Substitutions in a minibinder against a Methanobrevibacter DUF4325 protein

The target is a DUF4325 domain-containing protein from Methanobrevibacter.

Target sequence: MSEIEVFLKKEIGTDLGSRQKIEKLFKNIDKTVSKVIMNFEGVEFMGRSFAQEYLNRKHIAPFEVIEKNMPEDIEKMFKIILELNNKL

Starting binder sequence: MEKLTKEEVLYILEEYEDEMKEVAKLLGLSYDEVNIEDMVEQFLQTGGFDPEDVADFLVDYIMRLYKKQQ

Structure prediction before any mutation:
């Protein structure tokens, strides 16, 4: 049973906008990992396409995904994207 | 694939206008604060060619406007 911590600022950057970068990040995590901590410290922006791919990958992942240090404005961006996806 | 023209972007904006107003509302912004001309010009600079790219860009544009006002 193993746990890793991923710092999104380090691996991707302060602006989380690329669907392809988060897709690649998830695919590179060893499937034998049991828990991944996604650390949002220092992240300044999260775009809609990134957030959608992040949630899709989290949903199907063979490991538990926990968010940590998500800044308040990033949490709000995330909630808005979720509400837009559910609004119909 | 060809880049979207200004006219095509404006046409797509009409289709997504209600969604953009909802994003502004959720953020506590008046949609009148969104500079449509600036938004279109910035999108055209990205070279986007997919109508869905317009929608994603518009949502992100409004969210960046919100962050700037914080």

All structures and outcomes here are computed predictions, and none has been measured in an experiment.

Round 1. What does leucine in place of Glu22 do in the binder's first helix?

Prediction: Binding is predicted to be much stronger, and this becomes the parent sequence. Leucine gives up glutamate's salt bridge to target Lys87 but still rests against that residue. Binder Tyr16 and Glu19 now reach target Leu88, and Val23 meets target Ile80, while Met63 leaves target Ile81. A nonpolar side chain may let this helix settle better against the target's hydrophobic patch.

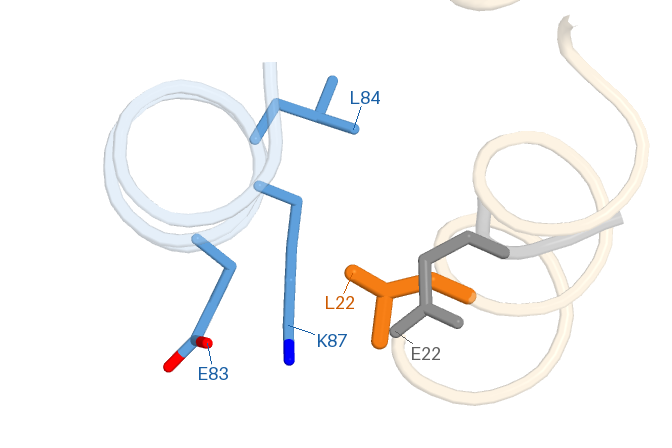
Leucine in place of Glu22 beside target Glu83, Leu84 and Lys87, with the old side chain gray, the new one orange and target residues blue. These views use one predicted model apiece and draw its polar contacts as dashes; the description keeps to bonds found in a majority of the models.

Round 2. What follows from aspartate in place of Glu52 and threonine in place of Lys67, both in the binder's third helix?

Prediction: Predicted affinity is lower, and neither is kept. Position 52 has no stable target contact in either form. Lys67 hydrogen-bonds to the backbone of target Glu44 and pairs with target Asp73, whereas the short, neutral threonine only grazes the surface. Losing those polar links is the likelier cause, though the substitutions are not tested separately.

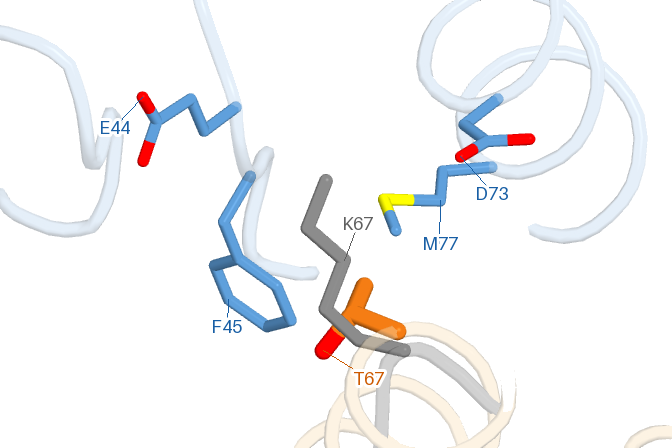
Threonine in place of Lys67, with target Glu44, Phe45, Asp73 and Met77.

Round 3. How does the binder fare with isoleucine in place of Met39, in its second helix?

Prediction: The substitution is predicted to weaken binding and is dropped. Neither side chain engages the target, but contacts shift elsewhere: binder Leu26 leaves target Glu83 and Tyr66 loses its hydrogen bond to target Lys76, while Met63 gains target Ile81. The branched isoleucine may alter how the binder's helices fit together.

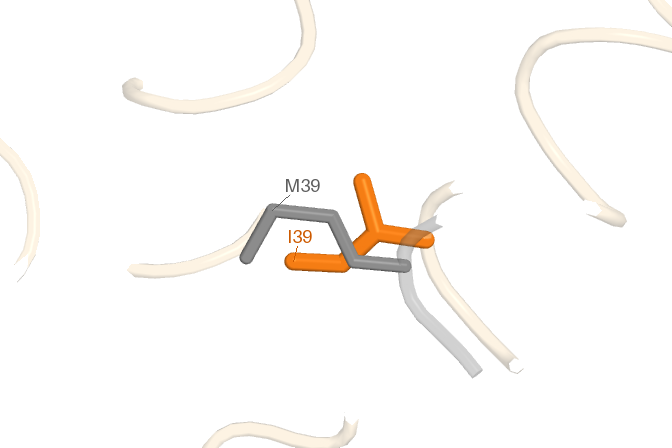
Isoleucine in place of Met39, with no target residue near enough to show.

Round 4. What happens with methionine in place of Ala55 and serine in place of Asp56, in the binder's third helix?

Prediction: Predicted affinity is higher, and both enter the parent sequence. Alanine hardly reaches target Arg48, while methionine lies against it. Serine trades aspartate's salt bridges with target Arg19 and Arg48 for a hydrogen bond and close contact with Arg48. Covering the arginine's long side chain may outweigh the lost charge pairs, but neither substitution can be credited alone.

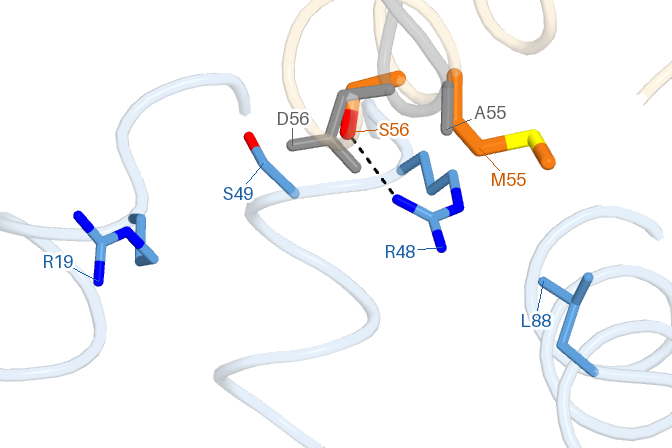
Methionine in place of Ala55 and serine in place of Asp56, with target Arg19, Arg48, Ser49 and Leu88.

Round 5. What is the effect of tryptophan in place of Asp60, midway along the same helix?

Prediction: Predicted binding is much weaker, so the parent sequence stands. Asp60 sits against target loop residues Phe45 and Gly47 and accepts a hydrogen bond from the backbone of target Arg48. With tryptophan, the binder cannot be placed reliably on the target. The large ring cannot act as that acceptor and probably crowds the loop.

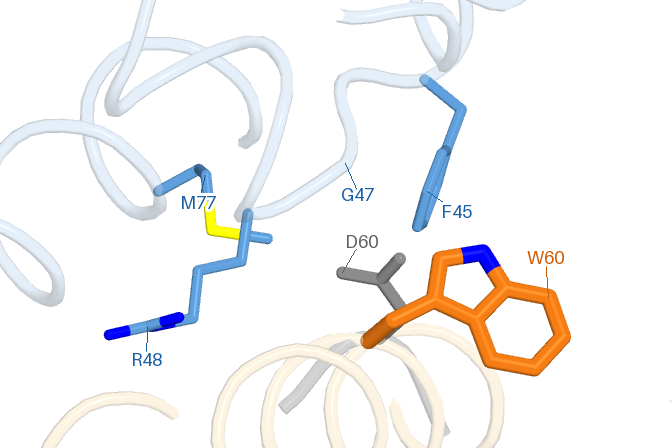
Tryptophan in place of Asp60, overlaid on the parent's pose, with target Phe45, Gly47, Arg48 and Met77.

Round 6. What about threonine in place of Asp50, in the loop before the binder's third helix?

Prediction: This is predicted to strengthen binding and is carried forward. Neither residue holds a contact with the target, so the contacts do not explain the gain. An effect on how the third helix begins is one possibility.

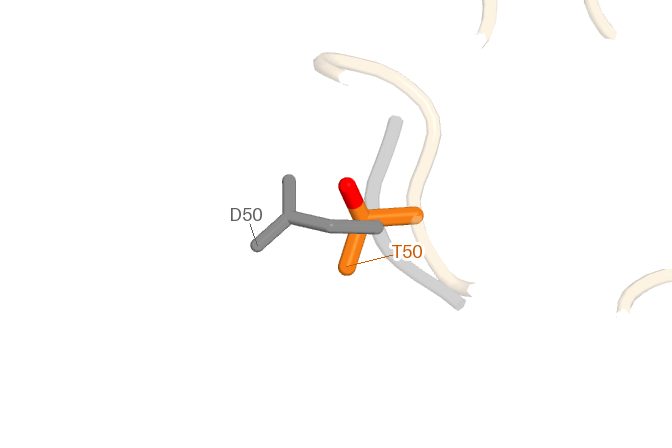
Threonine in place of Asp50, with no target residue within drawing range.

Round 7. How does the binder respond to methionine in place of Glu19 in its first helix and aspartate in place of Met55 in its third?

Prediction: Predicted affinity is much lower, and the pair is discarded. Glu19 touches target Leu84 and Lys87, but methionine keeps only Leu84. Asp55 replaces methionine's packing against target Arg48 with a salt bridge, while binder Glu52 loses its salt bridge and Ser56 its hydrogen bond to that arginine. The new charge pair may simply displace useful interactions, although either substitution could be responsible.

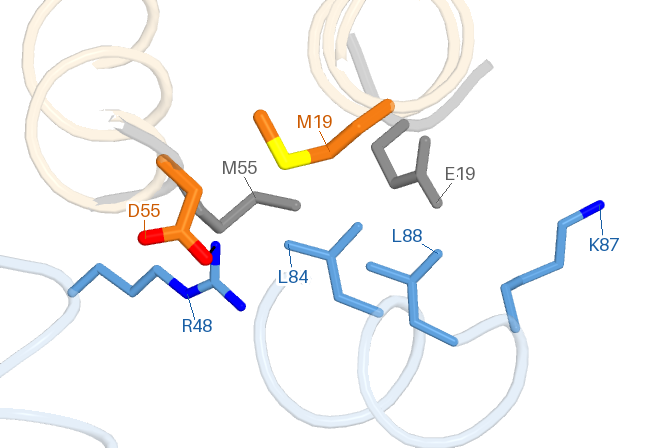
Methionine in place of Glu19 and aspartate in place of Met55, with target Arg48, Leu84, Lys87 and Leu88.

Round 8. What does valine in place of Met63 do in the binder's third helix?

Prediction: It is predicted to weaken binding greatly, and methionine stays. Met63 spans target Phe45, Lys76 and Met77. Valine keeps Phe45 and Met77 but misses Lys76, against which binder Tyr66 also stops packing. A short, branched side chain probably fills this site less well than a long, flexible one.

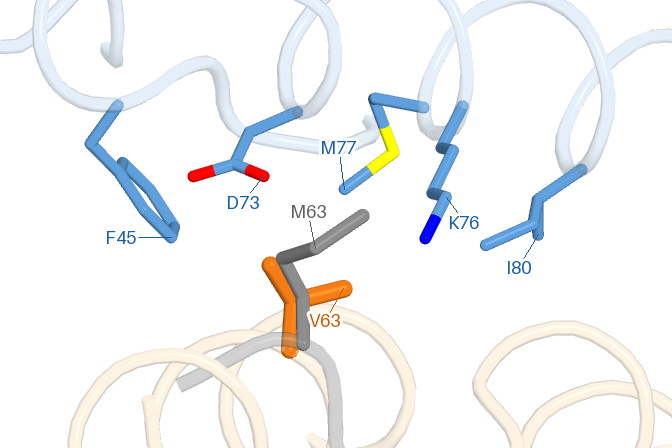
Valine in place of Met63, with target Phe45, Asp73, Lys76, Met77 and Ile80.

Round 9. What comes of glutamate in place of Pro51, at the start of that helix?

Prediction: Predicted binding is weaker, so proline is retained. Neither residue has a lasting target contact to account for this. Proline often suits the first turn of a helix, and its rigidity may help hold this one in position.

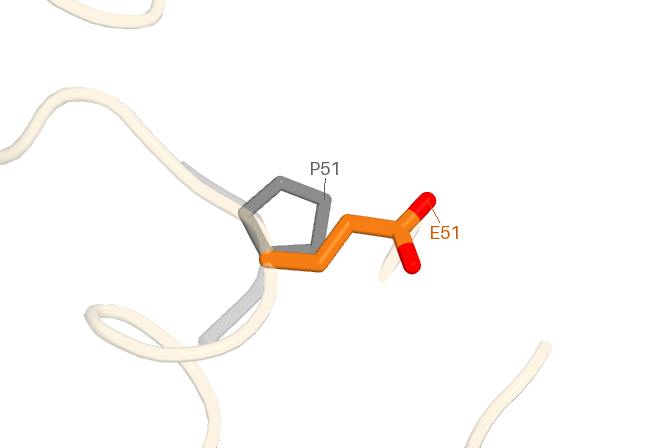
Glutamate in place of Pro51, with no target residue close enough to appear.

Round 10. What happens with valine in place of Asp60 together with tyrosine in place of Met63?

Prediction: Predicted affinity is much lower, and the parent sequence is unchanged. No reliable bound arrangement emerges, so new contacts cannot be described. Valine cannot reproduce aspartate's hydrogen bond to the backbone of target Arg48, and tyrosine may fit poorly where methionine lies against target Phe45 and Met77. Their shares in the loss are unresolved.

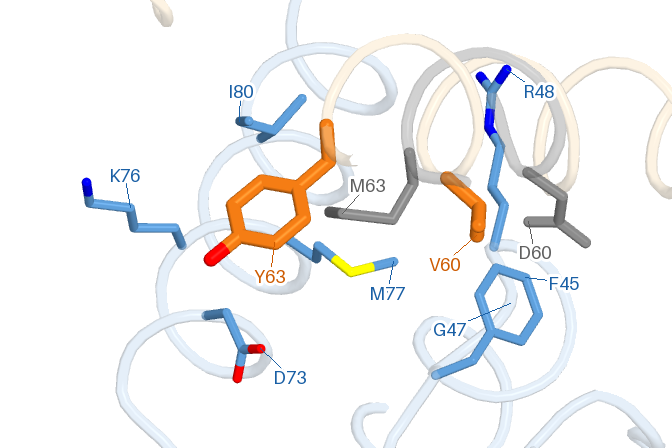
Valine in place of Asp60 and tyrosine in place of Met63, with target residues including Phe45, Gly47, Arg48 and Met77.

Round 11. How does tryptophan in place of Tyr66 fare, late in the binder's third helix?

Prediction: Predicted affinity is about the same, and tyrosine stays. Tyr66 leans on target Lys76 and hydrogen-bonds to it. Tryptophan lacks that bond but spreads across target Glu72, Asp73 and Lys76, so broader contact may make up the difference.

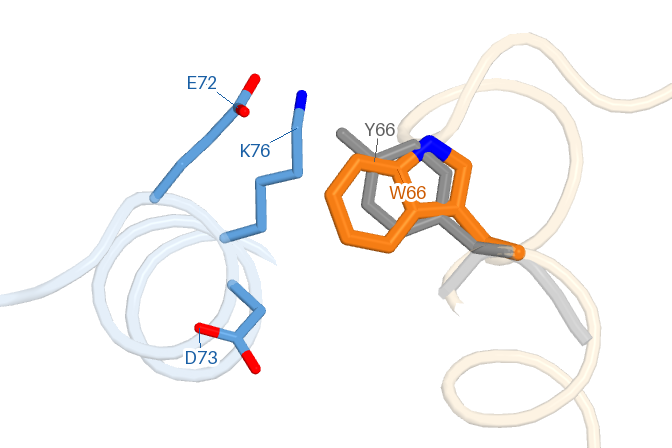
Tryptophan in place of Tyr66, with target Glu72, Asp73 and Lys76.

Round 12. What is the effect of methionine in place of Tyr16, in the binder's first helix?

Prediction: Predicted binding is essentially unchanged, and the substitution is not adopted. In this parent sequence, position 16 has no consistent target contact with either side chain. Binder Met20 gains contact with target Leu84, and Met55 with target Leu88, without evident benefit.

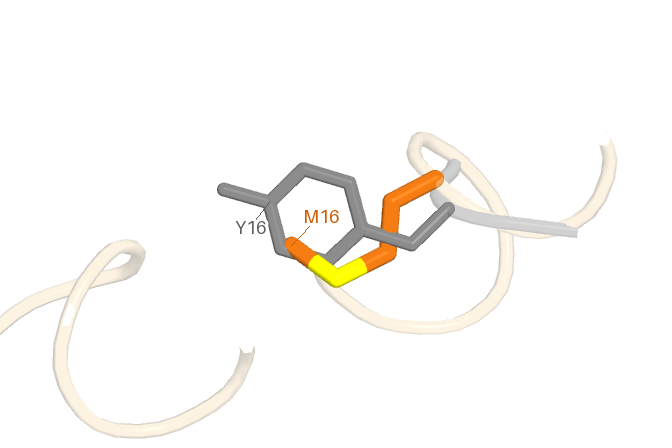
Methionine in place of Tyr16, with no target residue near enough to draw.

Round 13. What about proline in place of Ser30, in the loop after that helix?

Prediction: There is little change in predicted affinity, and serine remains. Neither residue engages the target, and the loop appears able to accommodate proline's restricted backbone.

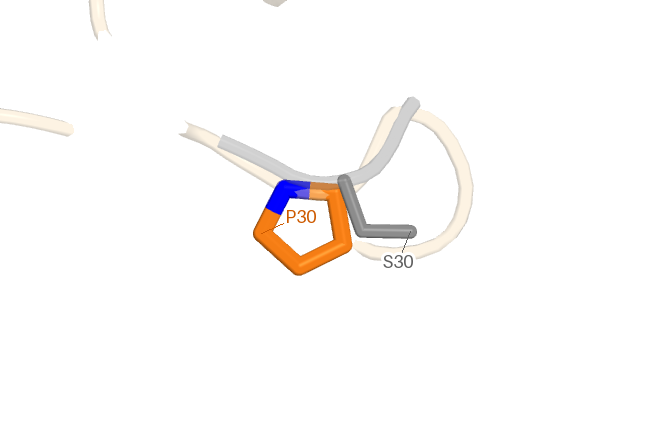
Proline in place of Ser30, with no target residue in range.

Round 14. What does arginine in place of Lys67 do in the binder's third helix?

Prediction: Predicted binding holds about level, and lysine is kept. Arginine preserves the hydrogen bond to the backbone of target Glu44, the contact with target Phe45 and the salt bridge to target Asp73, although binder Tyr66 loses its hydrogen bond to target Lys76. Together with round 2, this suggests that the site suits a long, positively charged side chain.

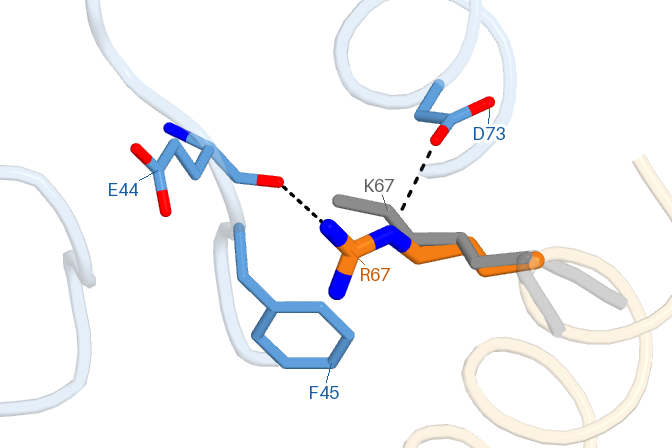
Arginine in place of Lys67, with target Glu44, Phe45 and Asp73.

Round 15. What follows from leucine in place of Val59, in the same helix?

Prediction: Binding is predicted to be much weaker, so valine stays. Val59 touches target Arg48 and Met77, while leucine keeps Arg48 and swaps Met77 for Leu84. Binder Tyr16 and Met55 gain target Leu88, but Leu26 loses target Glu83 and Met63 loses target Lys76. The extra bulk may nudge the binder out of its preferred seating.

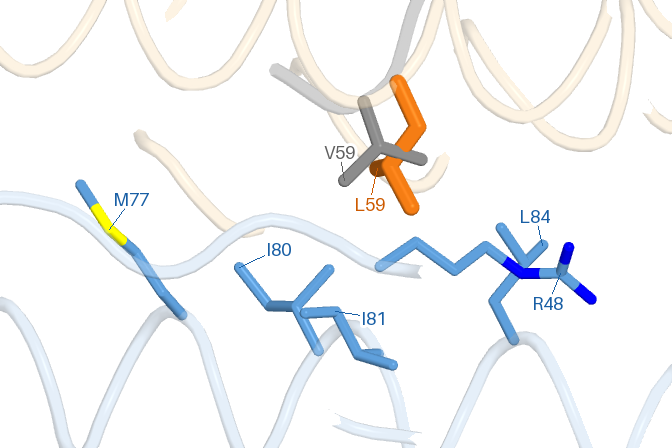
Leucine in place of Val59, with target Arg48, Met77, Ile80, Ile81 and Leu84.

Round 16. How does the binder fare with proline in place of Lys3, in its opening loop, and valine in place of Met63?

Prediction: Predicted affinity is much lower, and neither is carried forward. Position 3 has no stable target contact before or after, and Val63 again falls short of target Lys76. Valine alone gives a large predicted loss in round 8, so it is probably enough to explain this one.

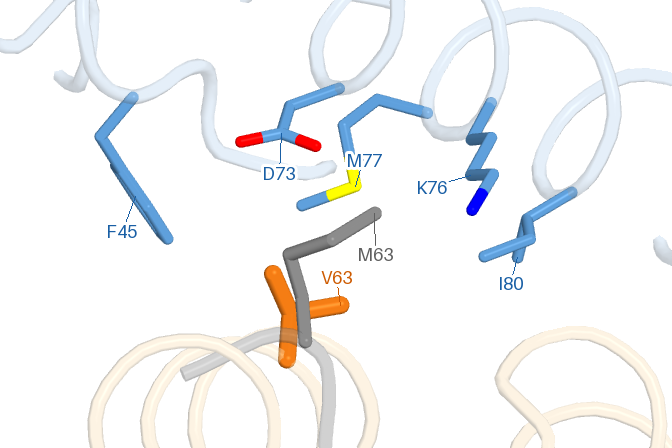
Valine in place of Met63, near target Phe45, Asp73, Lys76, Met77 and Ile80.

Round 17. What comes of lysine in place of Glu15, in the binder's first helix, combined with proline in place of Ser30?

Prediction: The pair leaves predicted binding about where it was, and the parent sequence stands. Neither position holds a target contact in either form, though binder Ser56 gains a hydrogen bond to target Ser49. Since the proline alone makes little difference, the charge reversal seems tolerated too.

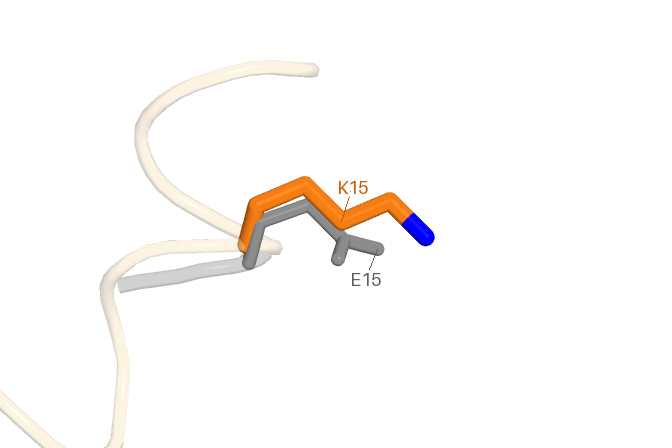
Lysine in place of Glu15, with no target residue close enough to show.

Round 18. What happens with isoleucine in place of Asp60?

Prediction: This is predicted to weaken binding sharply and is dropped. As with the tryptophan and valine variants here, no dependable bound pose is found. Isoleucine is far smaller than tryptophan, so the common problem is plausibly the loss of aspartate's hydrogen bond to the backbone of target Arg48.

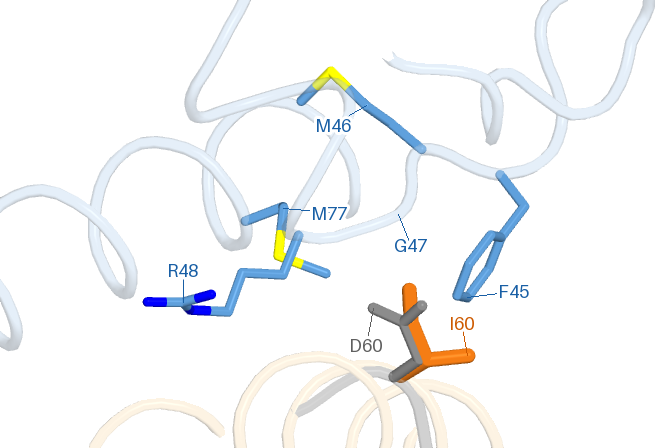
Isoleucine in place of Asp60, overlaid on the parent's pose, with target Phe45, Met46, Gly47, Arg48 and Met77.

Round 19. What is the effect of leucine in place of Met63?

Prediction: Predicted binding is much weaker, and methionine is retained. Leucine keeps target Phe45 and Met77 and adds Ile81 but, like valine, misses Lys76. Binder Val59 leaves target Met77 and Tyr66 loses its hydrogen bond to target Lys76. Gains elsewhere, including a salt bridge from binder Arg64 to target Asp15, do not compensate. The site seems to depend on methionine's unbranched shape as well as its hydrophobicity.

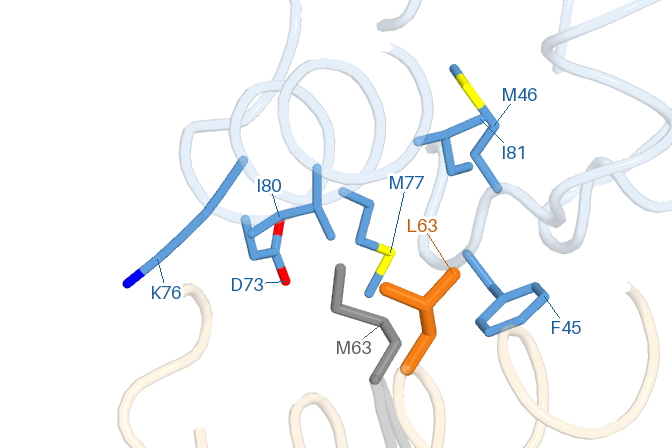
Leucine in place of Met63, with target residues including Phe45, Lys76, Met77 and Ile81.

The best design is the parent sequence from round 6, with leucine in place of Glu22, threonine in place of Asp50, methionine in place of Ala55 and serine in place of Asp56. Its predicted affinity is much higher than the starting binder's, and its interface is modelled with confidence.

Final binder sequence: MEKLTKEEVLYILEEYEDEMKLVAKLLGLSYDEVNIEDMVEQFLQTGGFTPEDVMSFLVDYIMRLYKKQQ

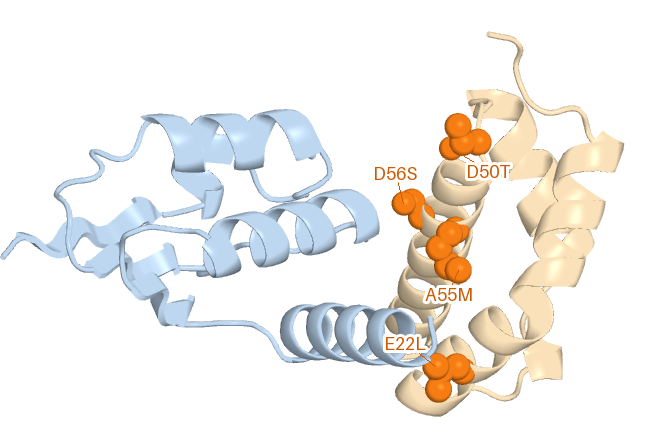
The whole final complex, with the target pale blue, the binder pale orange and side chains that differ from the start as orange spheres.

What does this target want from a binder? The predictions favor an interface carried by the first and third helices. On the third, they favor aspartate at 60 to hydrogen-bond with the backbone of target Arg48, compact valine at 59, and flexible methionine at 63 across target Phe45, Lys76 and Met77. Lysine or arginine suits position 67, facing target Glu44 and Asp73, and tyrosine or tryptophan suits 66, beside target Lys76. Binder Met55 and Ser56 are favored as a pair around target Arg48.

On the first helix, the predictions favor leucine at 22, which joins binder Val23, Leu26 and Leu27 in a nonpolar face against target Ile80, Glu83 and Leu84. Binder Thr50 and Pro51 are preferred despite having no stable target contact. The predictions argue against hydrophobic replacements at 60, valine or leucine at 63, leucine at 59 and isoleucine at 39, so even a swap between similar nonpolar side chains calls for care.